Designing a nanobody against DsrE

The target is the sulfur reduction protein DsrE from Pseudomonadota, with this sequence: MRLCLLINPTDHWQHAVKYAHQLAMATEDKHQLIGVFFYGTAANIITDSQEQSKWQSLAKTPLYICRTMMDDFKLSDESLEQAFTVIGMAPWIGLMEQADRIVEII

The site spans a helical stretch (Pro91, Gly94, Leu95, Gln98), strand residues (Arg2, Tyr64, Thr85, Ile87) and loops (Gln32, Ile34, Ala59 to Pro62, Gln82 to Phe84).

The binder is a 124-residue nanobody that starts as: QVQLVESGGGLVQAGDSLRLACAASGITVSYVAVGWFRQAPGKEREYIARINFIGDNTYYADSVKGRYTISRDNAKNTAYLQMNSLKPEDTANYYCAANWNGKYLESEDDVDYWGQGTQVTVSS

All structures and binding outcomes here are computed predictions, and none is an experimental measurement. Numbering runs sequentially along each chain, without an antibody scheme. Each candidate makes substitutions in the current lead, the best binder so far, within its binding loops CDR1, CDR2 and CDR3.

Candidate 1. Is Phe53→Ala + Asn101→Trp + Tyr104→Lys an upgrade on the starting design?

Result: No, a large predicted downgrade. In CDR3, Asn101 hydrogen-bonds to the backbone of target Lys60 and rests against target Pro62, while the binder's Phe53 and Tyr104 only graze the surface. The variant cannot be placed reliably. Tryptophan may be too bulky for the asparagine's spot, though no substitution is isolated.

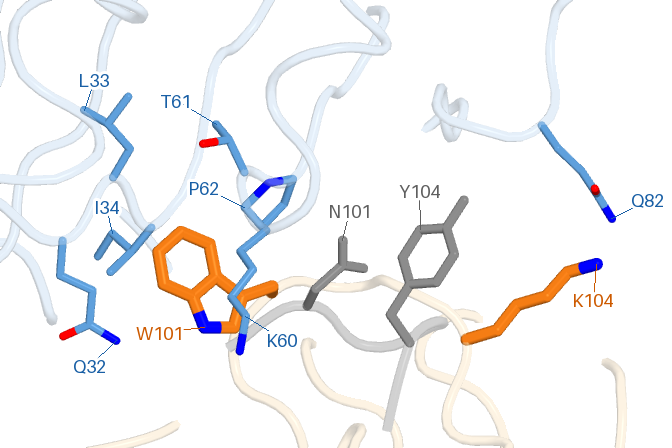
Asn101→Trp + Tyr104→Lys near target Lys60, Pro62 and Gln82, with old side chains gray, new ones orange and target residues blue. Here and below, any dashes link polar atoms that lie close in one sampled model; the text goes by what most predictions agree on, which may be fewer bonds.

Candidate 2. Does Ile54→Leu + Lys103→Ser + Tyr104→Asn represent an improvement in binding?

Result: No, a predicted regression. Ile54 in CDR2 lies against target Tyr64 and Ile87, and Lys103 in CDR3 hydrogen-bonds to target Thr85 and the backbone of target Gln82 and Phe84. Serine probably lacks the reach for those bonds, but the new complex is too uncertain to tell.

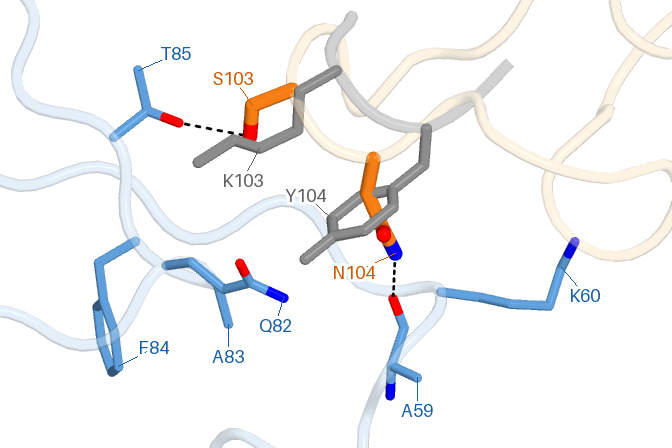
Lys103→Ser + Tyr104→Asn near target Lys60, Gln82, Phe84 and Thr85.

Candidate 3. Is binding enhanced by Tyr31→Arg + Lys103→Leu + Tyr113→Trp?

Result: No, predicted binding is greatly diminished, and no dependable arrangement emerges. Tyr31 in CDR1 covers Gly94 and Gln98 of the target helix, and Tyr113 in CDR3 hydrogen-bonds to target Gln32. Either change could hurt, as could leucine's inability to form the side-chain hydrogen bonds of lysine.

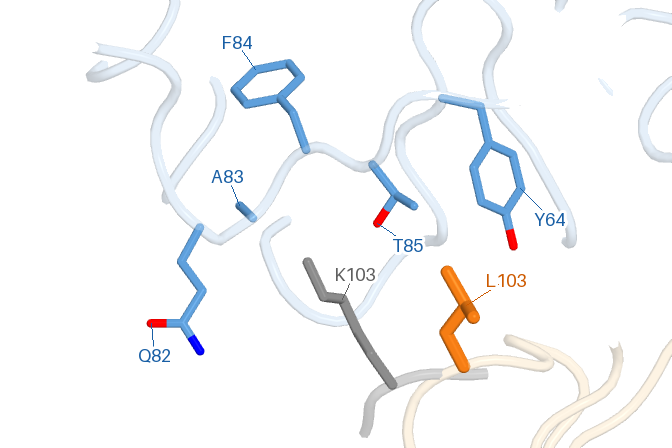
Lys103→Leu overlaid on the lead's pose, near target Gln82, Phe84 and Thr85.

Candidate 4. Does Asp56→Gly improve binding, or is it a liability?

Result: It greatly improves predicted binding, and this becomes the current lead. Neither residue at this CDR2 position keeps contact with the target. Elsewhere, binder Tyr31 gains packing against target Leu95, and binder Phe53 against target Tyr64. Glycine's backbone freedom, or the removal of a charge, may let the loop settle closer.

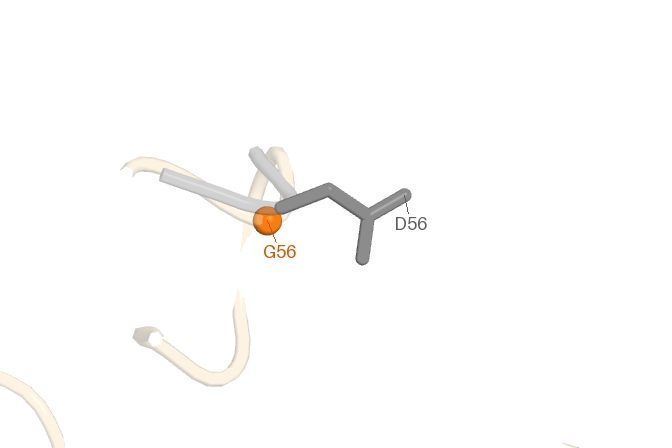
Asp56→Gly, with no target residue near enough to draw.

Candidate 5. Should Gly26→Tyr + Tyr31→Trp be considered a downgrade from the current lead?

Result: Yes, a large predicted downgrade, with no clear binding geometry. In CDR1, Gly26 makes a backbone hydrogen bond to target Arg2, and Tyr31 fits against target Gly94, Leu95 and Gln98. Both substitutions add bulk, which could distort the loop or crowd the helix.

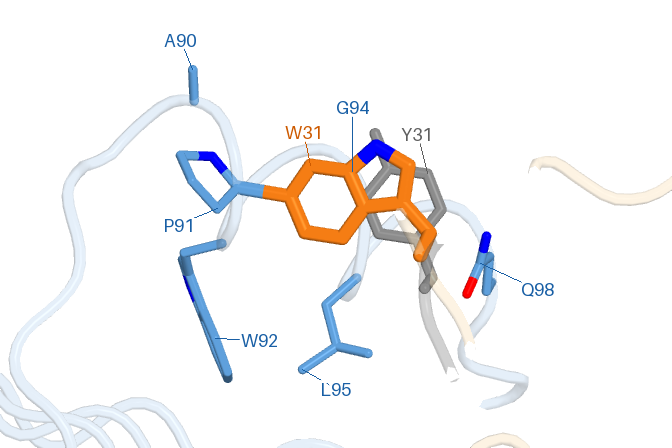
Tyr31→Trp near target Pro91, Gly94, Leu95 and Gln98.

Candidate 6. Is Ile27→Phe + Thr28→Ile an upgrade?

Result: No, a steep computed downgrade. These CDR1 residues only brush target Gln98 and, for Ile27, target Arg2. Such light contacts hardly explain why the variant finds no reliable placement, although isoleucine lacks the hydroxyl of Thr28, which hydrogen-bonds to target Gln98 in the starting design.

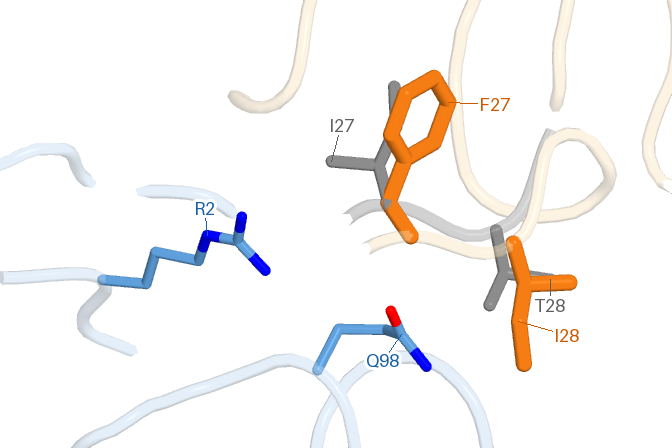
Ile27→Phe + Thr28→Ile overlaid on the lead's pose, near target Arg2 and Gln98.

Candidate 7. Does Ile27→Pro + Phe53→Gly represent an improvement?

Result: No, a major predicted regression, leaving the complex unresolved. Binder Phe53 now nestles against target Tyr64, Pro91 and Leu95, a hydrophobic patch suited to an aromatic ring. Glycine removes that ring, and proline may separately strain the CDR1 backbone.

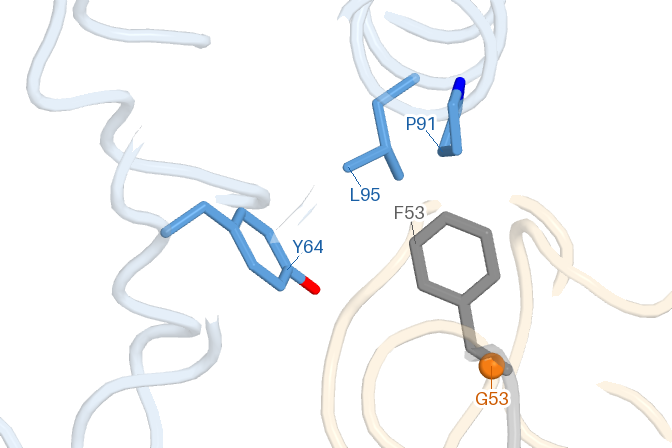
Phe53→Gly near target Tyr64, Pro91 and Leu95.

Candidate 8. Is binding enhanced by Ile54→Asp?

Result: No, modelled binding is sharply diminished. Binder Ile54 sits against target Thr85, Ile87 and Pro91, and the aspartate variant has no trustworthy fit. Burying a carboxylate on this mostly nonpolar surface would strip away its water without supplying a countercharge, a likely reason for the loss.

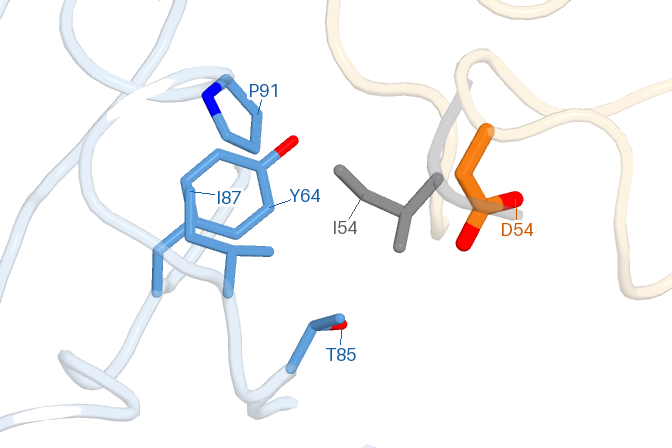
Ile54→Asp overlaid on the lead's pose, near target Tyr64, Thr85, Ile87 and Pro91.

Candidate 9. Does Tyr104→Met improve binding, or is it a liability?

Result: Neither; it is predicted to be about neutral, and the current lead stays. Binder Tyr104 skims target Ala59, Gln82 and Ala83, whereas methionine makes no lasting contact. The salt bridge from binder Asp110 to target Lys60 also disappears, suggesting that neither it nor the tyrosine ring is essential here.

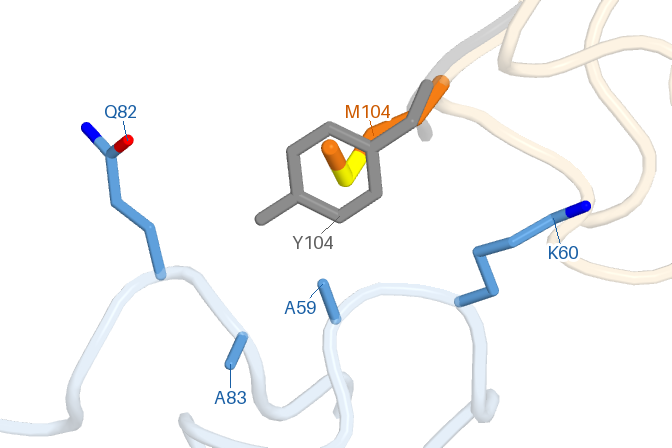
Tyr104→Met near target Ala59, Lys60, Gln82 and Ala83.

Candidate 10. Should Phe53→Trp + Asp112→Gly be considered a downgrade from the current lead?

Result: No, a predicted upgrade, and both substitutions are carried forward. Tryptophan keeps the phenylalanine's partners, target Tyr64, Pro91 and Leu95, and may cover them more fully. In CDR3, Gly112 gives up a faint contact with target Gln32, while Tyr104 and Asp110 gain packing against target Lys60. Either substitution could be responsible.

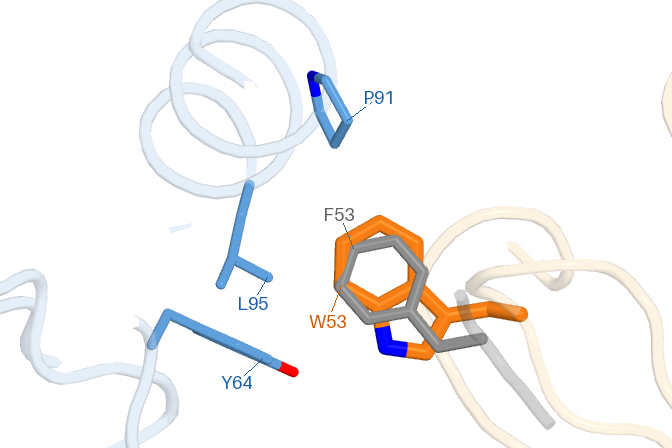
Phe53→Trp near target Tyr64, Pro91 and Leu95.

Candidate 11. Is Tyr31→Trp + Lys103→Leu + Tyr104→Asn an upgrade?

Result: No, a severe predicted downgrade with no credible docking. The substitutions alter the ring against the target helix, remove the amine that bonds to target Gln82 and Thr85, and shrink the side chain against target Ala59 and Lys60. Each appears in an earlier losing combination, but never alone.

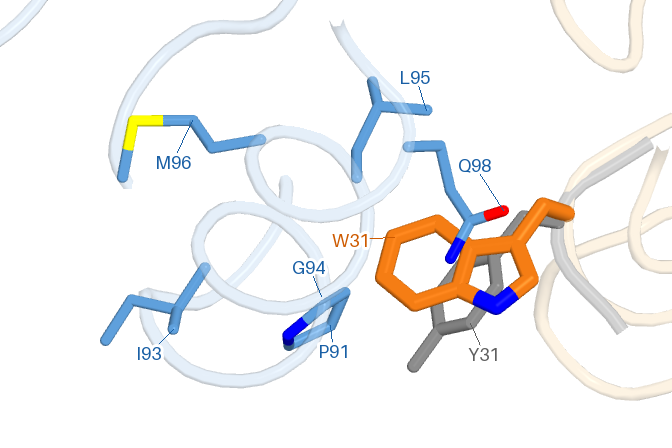
Tyr31→Trp overlaid on the lead's pose, near target Gly94, Leu95 and Gln98.

Candidate 12. Does Gly55→Asp + Asn99→Asp + Ser107→Asn represent an improvement?

Result: Yes, an improvement in predicted binding, making this the current lead. Position 55 in CDR2 and positions 99 and 107 in CDR3 have no consistent target contact before or after. Binder Lys103 gains packing against target Gln82 and Ala83, so the benefit may come indirectly through loop shape.

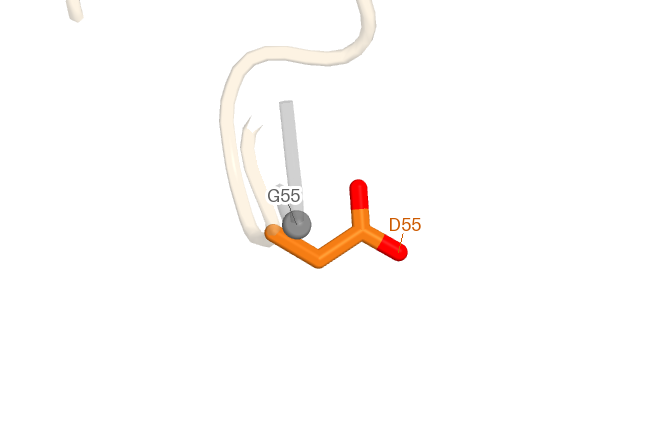
Gly55→Asp, with no target residue within drawing range.

Candidate 13. Is binding enhanced by Trp53→Phe + Asp99→Asn + Asn107→Ser?

Result: No, predicted binding is much diminished by these reversions. Binder Trp53 rests on target Pro91 and Leu95, but the restored phenylalanine holds no stable contact. Binder Ile54 shifts from target Ile87 to that patch, and binder Asp55 meets target Thr85. Since phenylalanine packs well in an earlier lead, its fit probably depends on the surrounding residues, and the CDR3 reversions may also contribute.

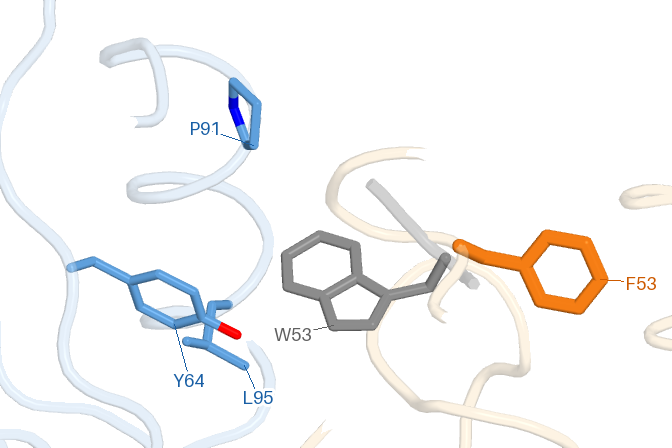
Trp53→Phe near target Tyr64, Pro91 and Leu95.

Candidate 14. Does Thr28→Leu + Asn101→Ile + Lys103→Asn improve binding, or is it a liability?

Result: It is a serious predicted liability, and the binder's placement becomes uncertain. Binder Thr28 hydrogen-bonds to target Gln98, and binder Asn101 to the backbone of target Ala59, Lys60 and Thr61. Their nonpolar replacements cannot do so through their side chains, and asparagine at 103 may fall short of target Gln82 and Thr85.

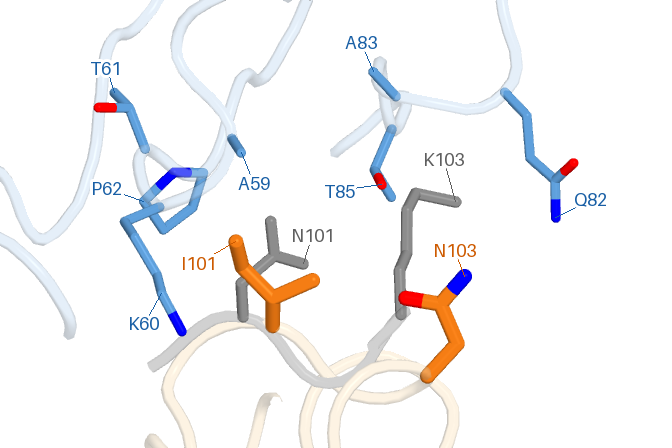
Asn101→Ile + Lys103→Asn near target Ala59 to Pro62, Gln82 and Thr85.

Candidate 15. Should Ser30→Glu + Asn57→Ser be considered a downgrade from the current lead?

Result: Yes, a large computed downgrade. Neither Ser30 in CDR1 nor Asn57 in CDR2 regularly touches the target, yet the variant yields no convincing complex. The contacts do not explain this loss.

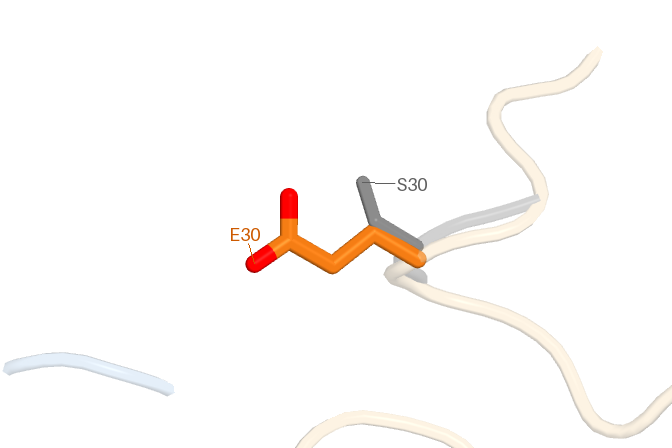
Ser30→Glu overlaid on the lead's pose, with no target residue near enough to draw.

Candidate 16. Is Gly26→Asn + Lys103→Thr + Asp110→Pro an upgrade?

Result: No, a large predicted downgrade. Binder Asn26 keeps the backbone bond to target Arg2, so the damage seems to lie in CDR3. There, Thr103 loses the lysine's bonds and only grazes target Thr85, while Pro110 loses the packing and salt bridge with target Lys60. Binder Asn101 also lets go of target Lys60 and Pro62, perhaps because proline reshapes the loop.

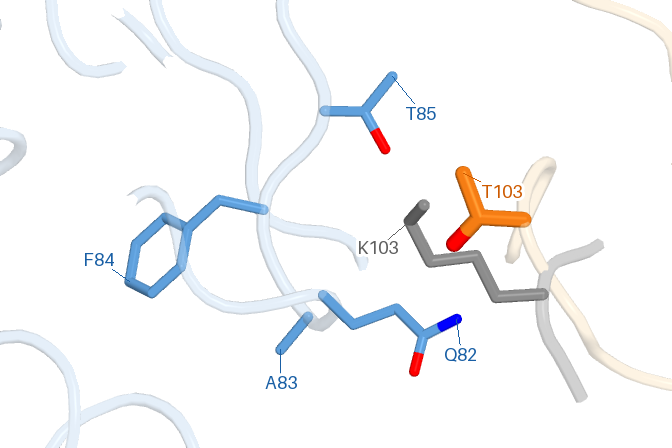
Lys103→Thr near target Gln82, Ala83, Phe84 and Thr85.

Candidate 17. Does Asp110→Phe represent an improvement?

Result: No; predicted binding is about the same, and the current lead stays. Phenylalanine gives up the salt bridge but lies against target Ala59 and Lys60. Binder Asn101 loses its bond to the backbone of target Lys60 and gains packing on target Thr61. Nonpolar contact plausibly compensates for the lost charge pair.

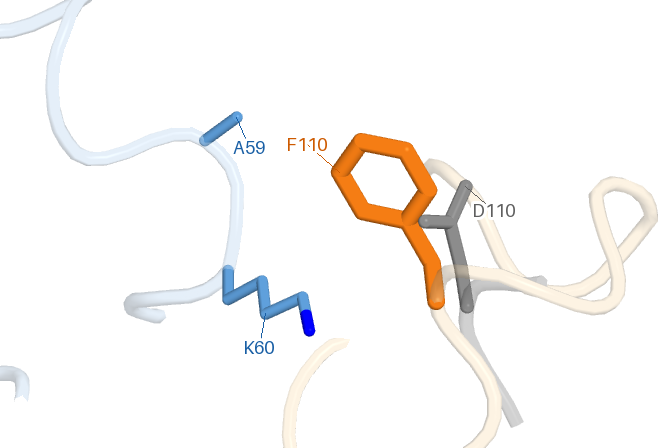
Asp110→Phe near target Ala59 and Lys60.

Candidate 18. Is binding enhanced by Asn57→Ser alone?

Result: No, predicted binding is greatly diminished. Neither side chain has a persistent target partner, so the contacts offer no explanation, though asparagine may support the shape of CDR2. This substitution could account for candidate 15, leaving the effect of Ser30→Glu unknown.

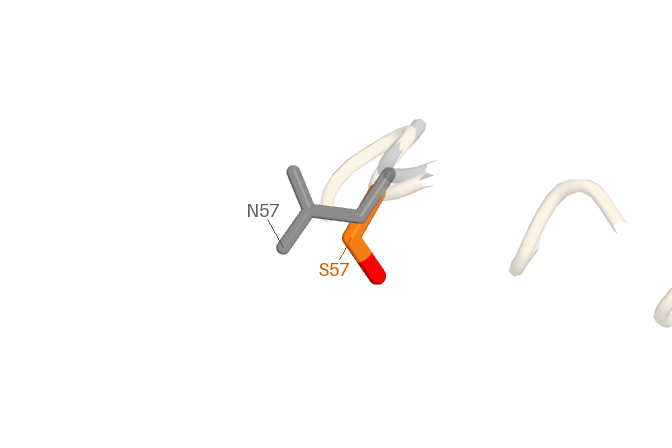
Asn57→Ser, with no target residue close enough to show.

Candidate 19. Does Tyr31→Phe + Asp110→Gly + Tyr113→Leu improve binding, or is it a liability?

Result: It is a major predicted liability, with no well-defined complex. Binder position 31 keeps a ring but loses its hydroxyl, position 110 loses the side chain that meets target Lys60, and Leu113 cannot reproduce the tyrosine's hydrogen bond to target Gln32. Their separate costs are unknown.

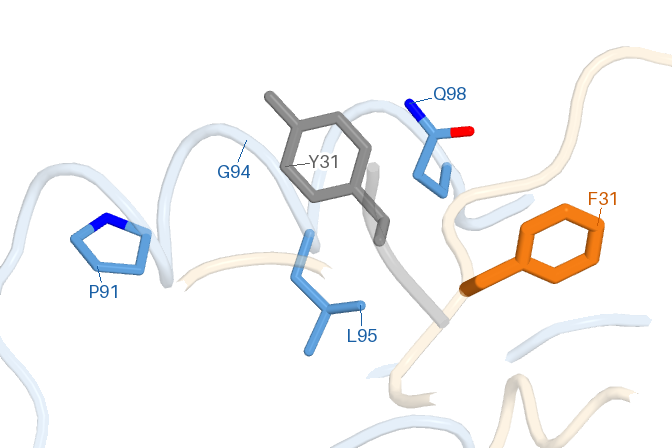
Tyr31→Phe overlaid on the lead's pose, near target Pro91, Gly94, Leu95 and Gln98.

The best design overall is candidate 12, predicted to bind far better than the start and modelled with a confident interface. It carries Phe53→Trp + Gly55→Asp + Asp56→Gly + Asn99→Asp + Ser107→Asn + Asp112→Gly.

Its sequence is: QVQLVESGGGLVQAGDSLRLACAASGITVSYVAVGWFRQAPGKEREYIARINWIDGNTYYADSVKGRYTISRDNAKNTAYLQMNSLKPEDTANYYCAADWNGKYLENEDDVGYWGQGTQVTVSS

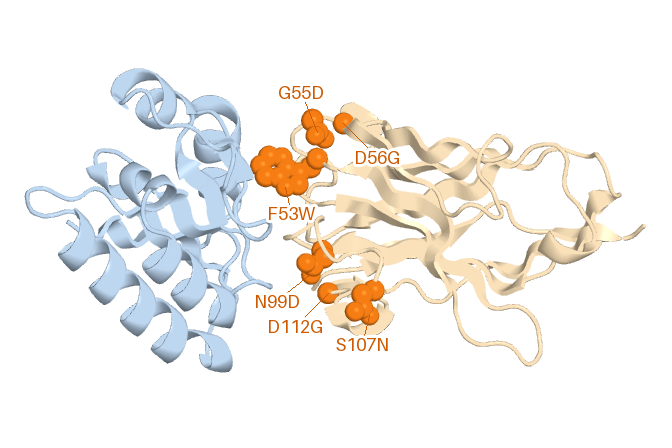
The final complex, with the target pale blue, the binder pale orange and side chains that differ from the start as orange spheres.

Against this target, the predictions favor aromatic and aliphatic cover for the helix and neighboring strands. The binder supplies Tyr31 for target Gly94, Leu95 and Gln98, tryptophan at 53 for target Pro91 and Leu95, and isoleucine at 54 for target Tyr64 and Ile87. Binder Trp100, never varied, spans target Arg2, Gln32, Ile34, Leu95 and Gln98.

Around that core, they favor hydrogen bonders: asparagine at 101 for the backbone of target Ala59 to Thr61, and a long lysine at 103 for target Gln82 and Thr85. Binder Gly26, Thr28 and Tyr113 bond to target Arg2, Gln98 and Gln32, respectively. These positions change only in combinations, so their individual weights are uncertain. Binder position 110 accepts aspartate or phenylalanine beside target Lys60, and 104 tolerates methionine in an earlier lead.

Away from direct contact, the predictions strongly favor glycine at binder position 56 and asparagine over serine at 57. They argue against aspartate at 54 and, less conclusively, against added bulk in CDR1, loss of the ring at 53, and replacement of the polar side chains at 101 and 103.